The target was an HPr family phosphocarrier protein from a Deltaproteobacteria bacterium.

Target sequence: MQTIERELTVLNKFGLHARSAATIVKELNKYKSKVVLKKGDAVVDGKSILDIITLNCPKGSRIVAEITGEDAADAIKALTELFANRFGEE

Starting nanobody, numbered sequentially: DVQLVESGGGLVQPGGSLRLSCAASGRTSSNAAAGWFRQAPGKAREFVVAIGRGGNIVDAVSLEGRFTISRDNAKNTVYLQINSLRPEDTAVYYCASSGGYDKDTGRNLGDDDYWGQGTLVTVSS

Computed backbone of the complex, before any changes:
Amino acid sequence: MQTIERELTVLNKFGLHARSAATIVKELNKYKSKVVLKKGDAVVDGKSILDIITLNCPKGSRIVAEITGEDAADAIKALTELFANRFGEE
Amino acid sequence: DVQLVESGGGLVQPGGSLRLSCAASGRTSSNAAAGWFRQAPGKAREFVVAIGRGGNIVDAVSLEGRFTISRDNAKNTVYLQINSLRPEDTAVYYCASSGGYDKDTGRNLGDDDYWGQGTLVTVSS
């Protein structure tokens, strides 16, 4: 069982909102690993569209992804690319 | 498991108001995130409004505050108040709820979101 933590920065204009949250969930559902997203004291499920929408992450927010499972390395790579590519948005 | 049942849909006139209910049963949690989505015929499902685990509310900017979410934890029920109804609001409205929360570790249990079967709101033209 592998656990990886990585800090990610929200770079897209509108932050983590319904569209970007759906993009994150769609990608993470390809992996078996459990995904936890942390911002301050908030700890949420990275595969929950509702949790991501309500995490309150405007542009510039820094969050920590904690990914646990056999495919954690692949999942964190995919998630990192999504953040870096601004979820395909501005 | 959590089961969600929407009710309160129906036919309304433009300018009217409607309150939808989402009753939860099963392994419910008072601190689960909850929300409403809608899907008009031939269109993709669209986010309406949500309330987070900490009580913060996030709504779709395009709906300009016409949609208000509230929660009654004693009844395990989440509500959607829809005001100033327009024909464009005609859709099937779905409620959703996040998975449970492990109070011993402070972590989510890793459950997917739960969805109801939807309730139809029709706004006459």

All structures and binding effects described here were predicted, not measured.

Trial 1 made G52H, V58M, S97Y and L109Q, and in a word, predicted binding was worse, by a wide margin. In the parent, Val58 packed against target Ile53 and Thr54, while Gly52 and Ser97 grazed the target. The variant had no reliable pose, so crowding by the larger side chains was only a guess.

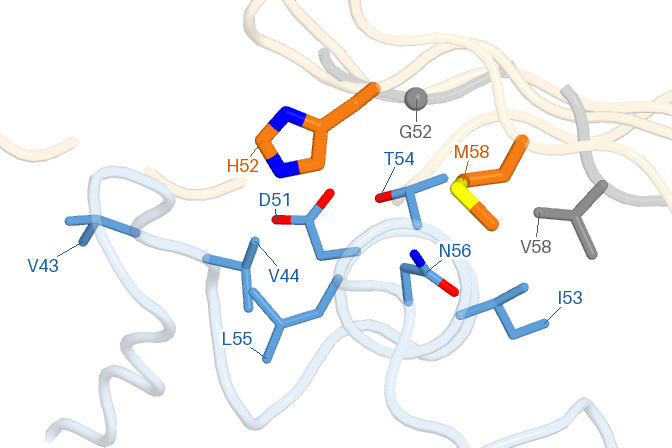
V58M and G52H near target Ile53 and Thr54, with old side chains gray, new ones orange and target residues blue. Only one of the repeated predictions is pictured each time, with dashes for its possible hydrogen bonds; the discussion ignores those that don't recur across predictions.

In trial 2, computed affinity following V58L and N108K turned out much lower. Lys108 added a salt bridge to target Asp45, but Leu58 kept only Ile53 of the valine's partners, losing Thr54. An attractive new charge pair did not guarantee a better design.

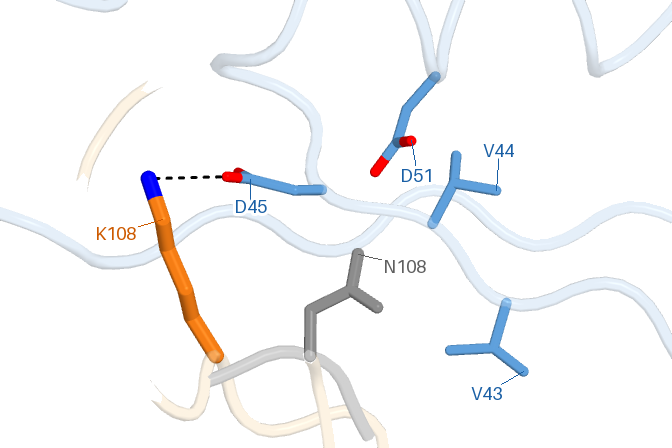
N108K near target Asp45.

Next to the parent, trial 3's G52D and D113Y variant was predicted to bind far worse. Binder Asp113 had hydrogen-bonded to target Ser48 and the backbone of Ile49 and Leu50. A carboxylate suits such backbone NH groups at a helix's start, and tyrosine probably could not substitute, though no dependable pose emerged.

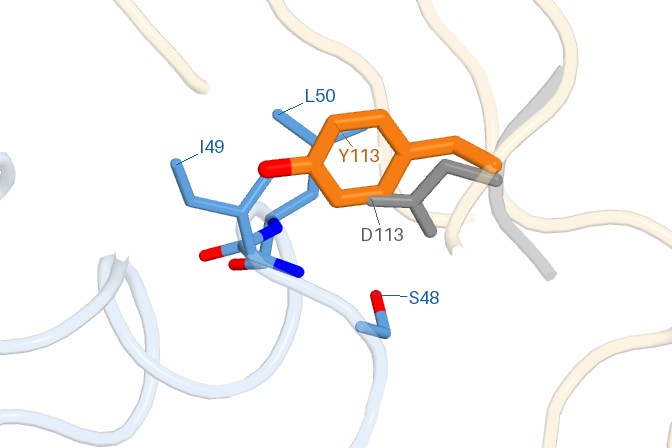
D113Y, laid onto the parent's pose, by target Ser48, Ile49 and Leu50.

In trial 4, G54R, R107E and D112H appeared to leave the modelled binder better at binding. None of the old residues had steady contacts. Now Arg54 packed on target Ala42, Glu107 formed a salt bridge with Lys34, and His112 hydrogen-bonded to Asp45 while packing on Lys47 and Ser48. Removing like charges near Lys34 and Asp45 plausibly helped. This variant became the parent.

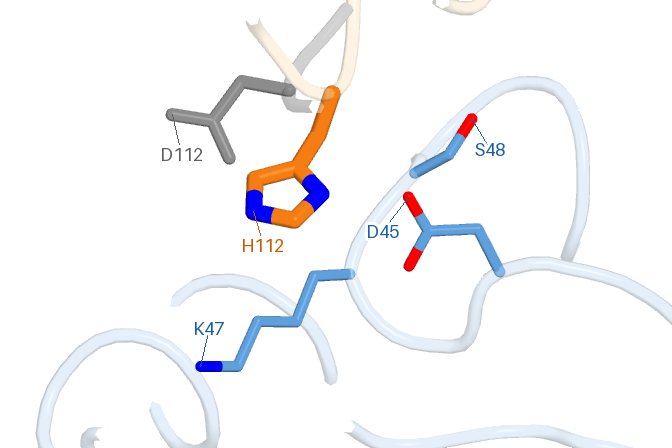
D112H beside target Asp45, Lys47 and Ser48.

Trial 5 paired G35F with E107H, a change predicted to reduce affinity sharply. No trustworthy pose was found. Binder Gly35 had just brushed target Leu50, perhaps leaving no room for a ring, and the glutamate that paired with Lys34 was gone.

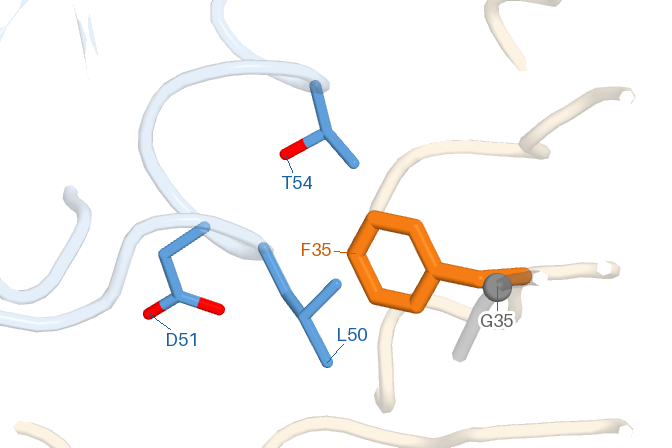
G35F near target Leu50, Asp51 and Thr54.

Consider trial 6's G52S, S98D and G106P, which worsened predicted binding. Ser52 packed on target Thr54, but Asp98 put a negative charge beside Asp51, a likely repulsion. The pose shifted, and binder Asn56 lost its hydrogen bond to Thr54's backbone.

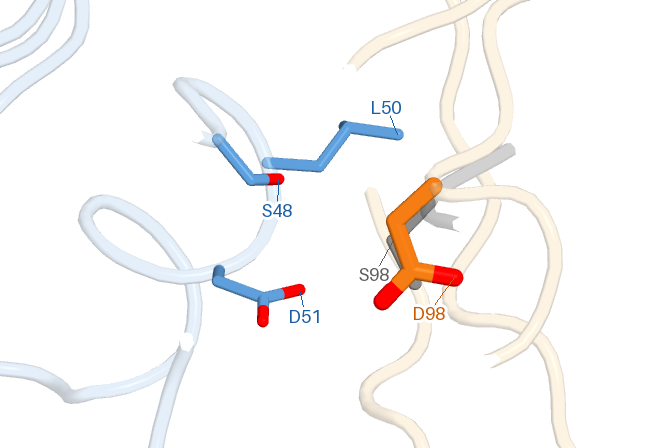
S98D by target Ser48, Leu50 and Asp51.

For trial 7's G52S, G106Q, H112Q and D113W, the predicted verdict was much worse. Binder His112 and Asp113 had together gripped target Asp45, Lys47, Ser48 and Ile49. Replacing both may have undone that grip, but no convincing pose was available to check.

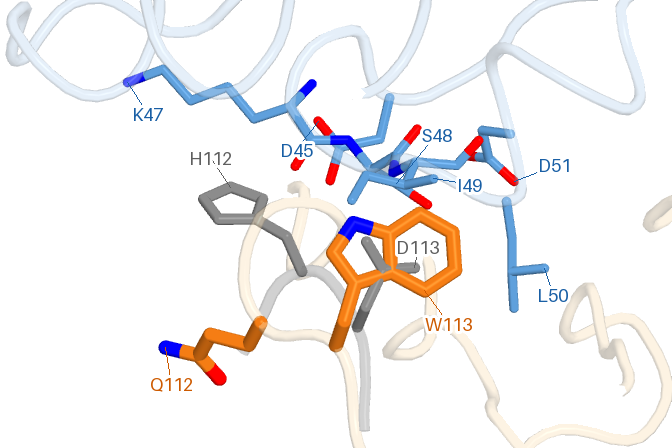
D113W and H112Q, laid onto the parent's pose, near target Asp45, Lys47, Ser48 and Ile49.

Predicted affinity after Y101R and E107G, in trial 8, was about unchanged, and the parent stayed. The binder lost Tyr101's packing on target Val43, Val44 and Asp45, and Glu107's salt bridge to Lys34. New packing on Leu50, Asp41 and Thr54 may have compensated; neither old residue seemed indispensable.

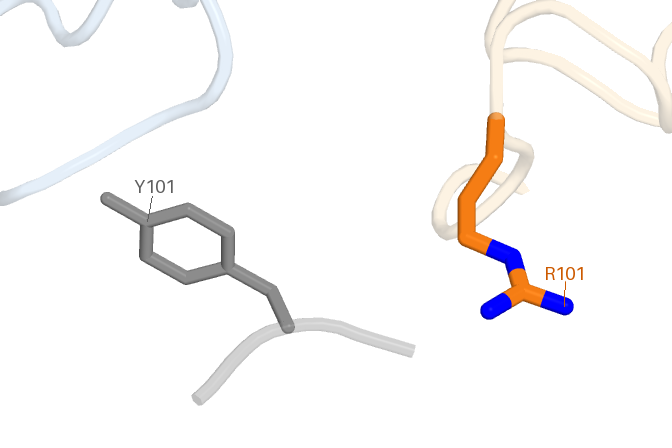
Y101R, with the old binder laid onto the new pose and no target residue close enough to draw.

Compared with the parent, trial 9's A33L, G52R and R53T variant bound far worse in the model. Leu33 packed on target Leu50, Asp51 and Thr54, and Arg52 hydrogen-bonded to Thr54's backbone. However, Thr53 lost the arginine's salt bridge to Asp51, one plausible cost.

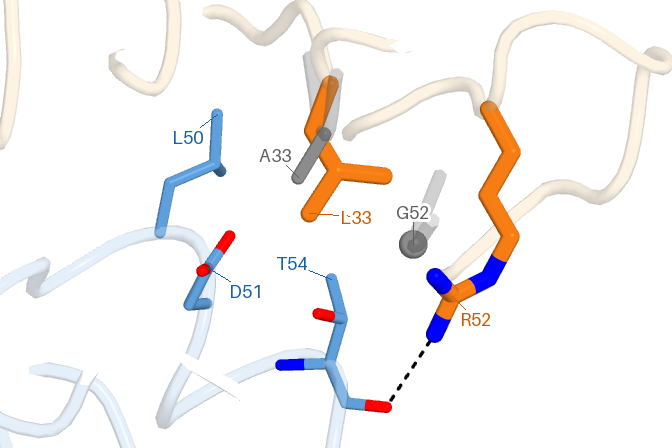
A33L and G52R by target Leu50, Asp51 and Thr54.

In trial 10, G52L and N56D left the binder much poorer at binding, by prediction. Leu52 packed on target Thr54, but Asp56, lacking asparagine's donor group, lost the bond to Thr54's backbone. Binder Arg53, Arg54 and Val58 also lost packing, suggesting that the loop sat less snugly.

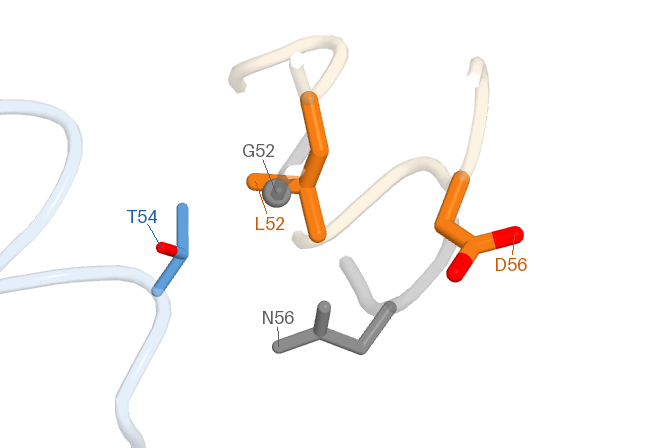
G52L and N56D near target Thr54.

Trial 11's Y101F and N108H made an affinity-enhancing pair in the model. Phe101 kept the tyrosine's contacts and added target Val36, while His108 gave up the asparagine's hydrogen bond to Asp45. A ring without a hydroxyl may suit this valine-rich strand surface, although neither substitution was tested alone. Both were carried forward.

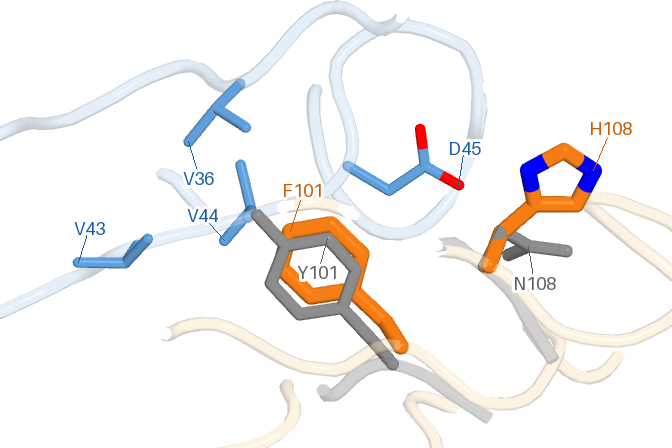
Y101F and N108H near target Val36, Val43, Val44 and Asp45.

Trial 12 brought A34I, G52A, K103P and H108T, which improved predicted binding. Ala52 packed on target Thr54, which glycine had only grazed, and Pro103 kept the lysine's contact with Val43, possibly stiffening the loop. Binder Ile34 and Thr108 remained peripheral, and Asn56 lost its bond to Thr54. The credit could not be divided, and this variant became the parent.

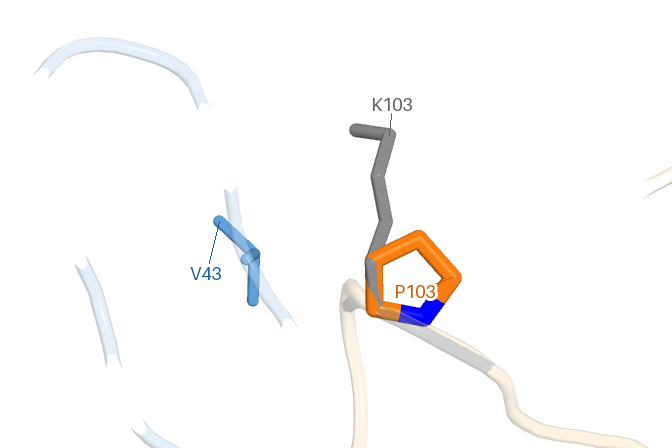
K103P beside target Val43.

Summed up, trial 13's R54I, A96D, F101Y and P103A were predicted to be far worse, and yielded no reliable pose. Binder Arg54 had hydrogen-bonded to target Asp41's backbone, which isoleucine's side chain cannot do. Asp96 may also have placed a charge near hydrophobic Leu50.

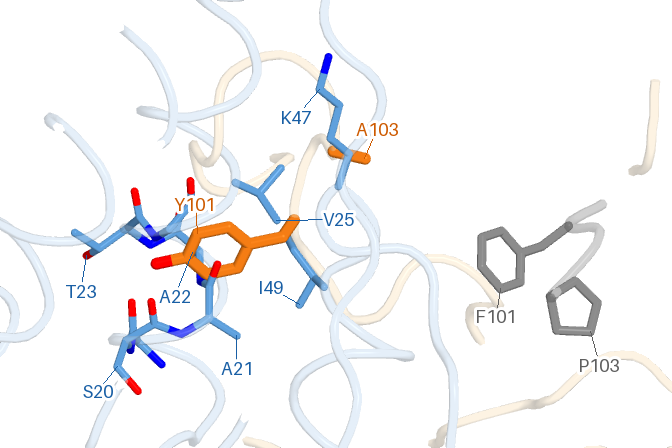
F101Y and P103A, laid onto the parent's pose, with target Arg19 through Val25, Lys47 and Ile49.

In trial 14, modelled affinity fell steeply following A33F and H112Q. Binder Ala33 had packed on target Leu50, where phenylalanine may not fit, and His112 had engaged Asp45, Lys47 and Ser48. Without a credible pose, the two explanations could not be separated.

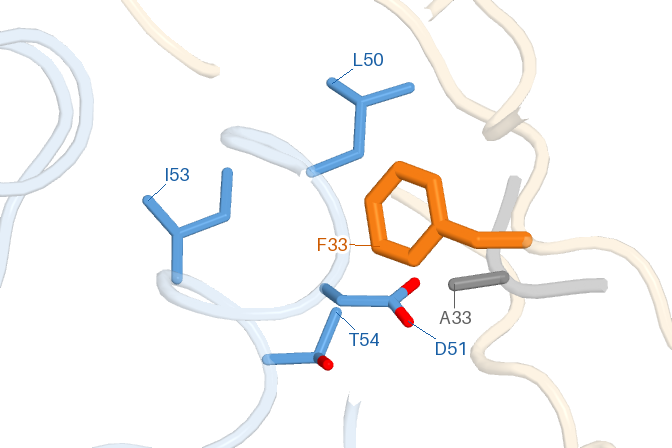
A33F near target Leu50, Asp51, Ile53 and Thr54.

Against the parent, trial 15's R54I, A96G and D113L variant was expected to bind much worse. Ile54 lost target Asp41 and Ala42. Leu113 packed on Leu50 but forfeited the aspartate's hydrogen bonds, suggesting that this spot needed polar partners despite its hydrophobic neighbours.

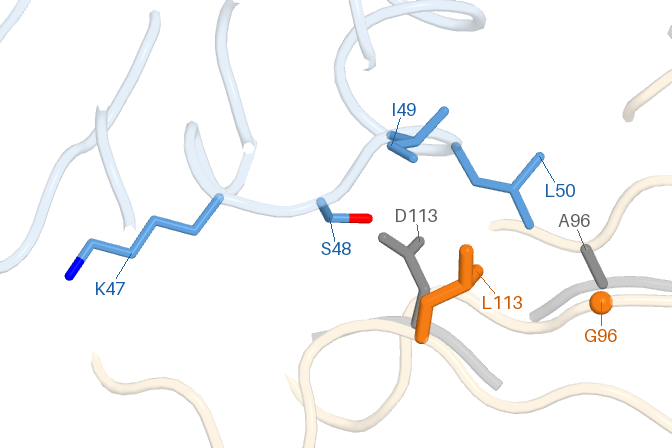
D113L and A96G near target Ser48, Ile49 and Leu50.

In the model, trial 16's R53Y and F101Y left the binder worse at binding. Tyr53 traded the salt bridge with target Asp51 for packing on Ala42, Val43 and Val44 and a hydrogen bond to Val43's backbone. Tyr101 kept the phenylalanine's partners, so the lost charge pair was the more visible suspect.

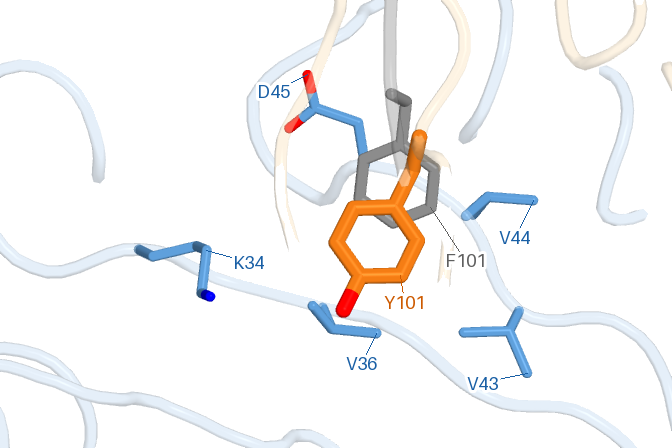
F101Y by target Val36, Val43, Val44 and Asp45.

Trial 17's I34A, E107R, T108N and H112D, all returns to starting residues, were strongly affinity-reducing in the prediction. Arg107 left target Lys34 for a salt bridge with Asp45, while Asp112 lost all of the histidine's contacts. This fitted the idea that charges here must complement the target's.

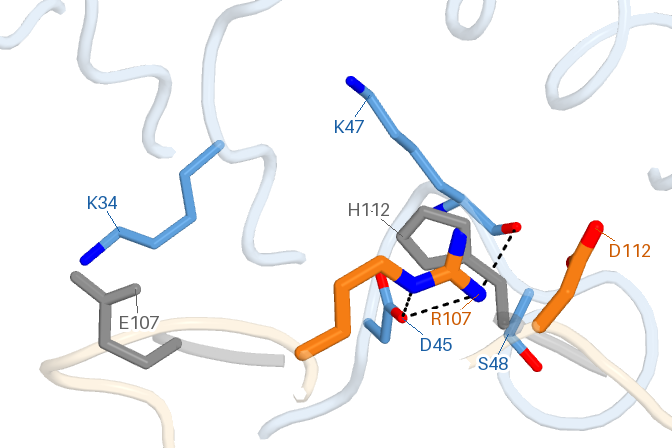
H112D and E107R near target Lys34, Asp45, Lys47 and Ser48.

Take trial 18's R53Y, F101L, G106A and E107Q, which greatly worsened predicted binding. Leu101 kept the ring's partners, and Ala106 still only grazed the target. Tyr53 and Gln107 both touched the target but lost the salt bridges to Asp51 and Lys34, respectively, a likely reason for the decline.

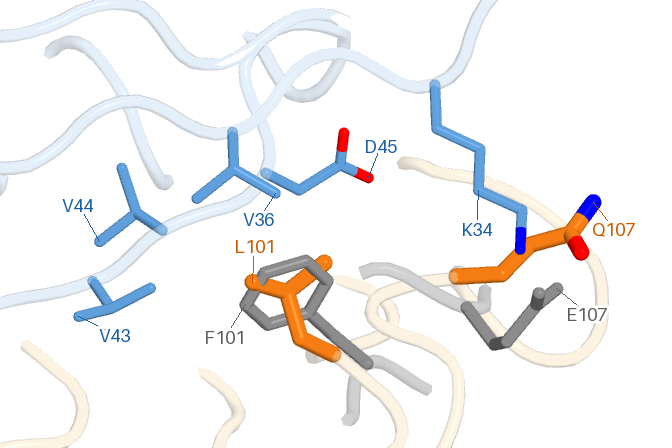
F101L and E107Q by target Lys34, Val36, Val43, Val44 and Asp45.

The best design was that of trial 12, predicted to bind far better than the start, with a confidently modelled interface. It carried A34I, G52A, G54R, Y101F, K103P, R107E, N108T and D112H.

Final sequence: DVQLVESGGGLVQPGGSLRLSCAASGRTSSNAAIGWFRQAPGKAREFVVAIARRGNIVDAVSLEGRFTISRDNAKNTVYLQINSLRPEDTAVYYCASSGGFDPDTGETLGDHDYWGQGTLVTVSS

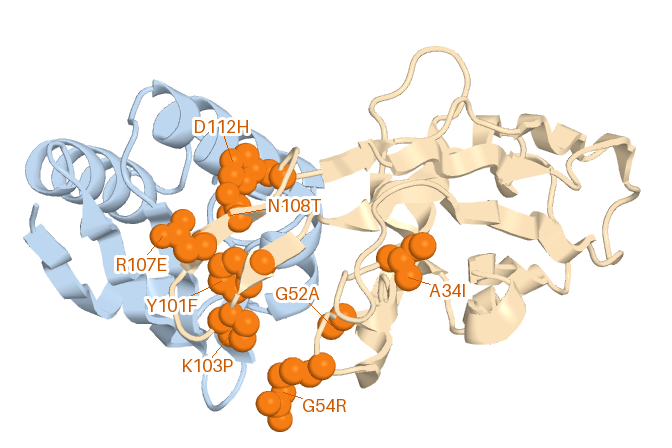
The final complex, with the target pale blue, the binder pale orange and side chains that differ from the start as orange spheres.

On the target's helical face, the predictions favored hydrophobic packing from binder Ala33, Phe37, Phe47, Ala52 and Val58 across Leu50, Ile53 and Thr54. They also favored precise polar partners: binder Asp113 for Ser48 and the backbone of Ile49 and Leu50, Arg53 and Ser98 for Asp51, and His112 for Asp45 and Ser48. Along the target's strands and adjoining loop, they favored Phe101 over Val36, Val43 and Val44, Arg54 at Asp41 and Ala42, and Glu107 opposite Lys34, although a variant lacking both the ring at 101 and that glutamate held level.

The predictions disfavored bulky side chains at binder positions 33, 35 and 52, acids near target Asp45 or Asp51, and the loss of binder Arg53, His112 or Asp113. Because every trial combined substitutions, these were patterns across variants rather than isolated effects.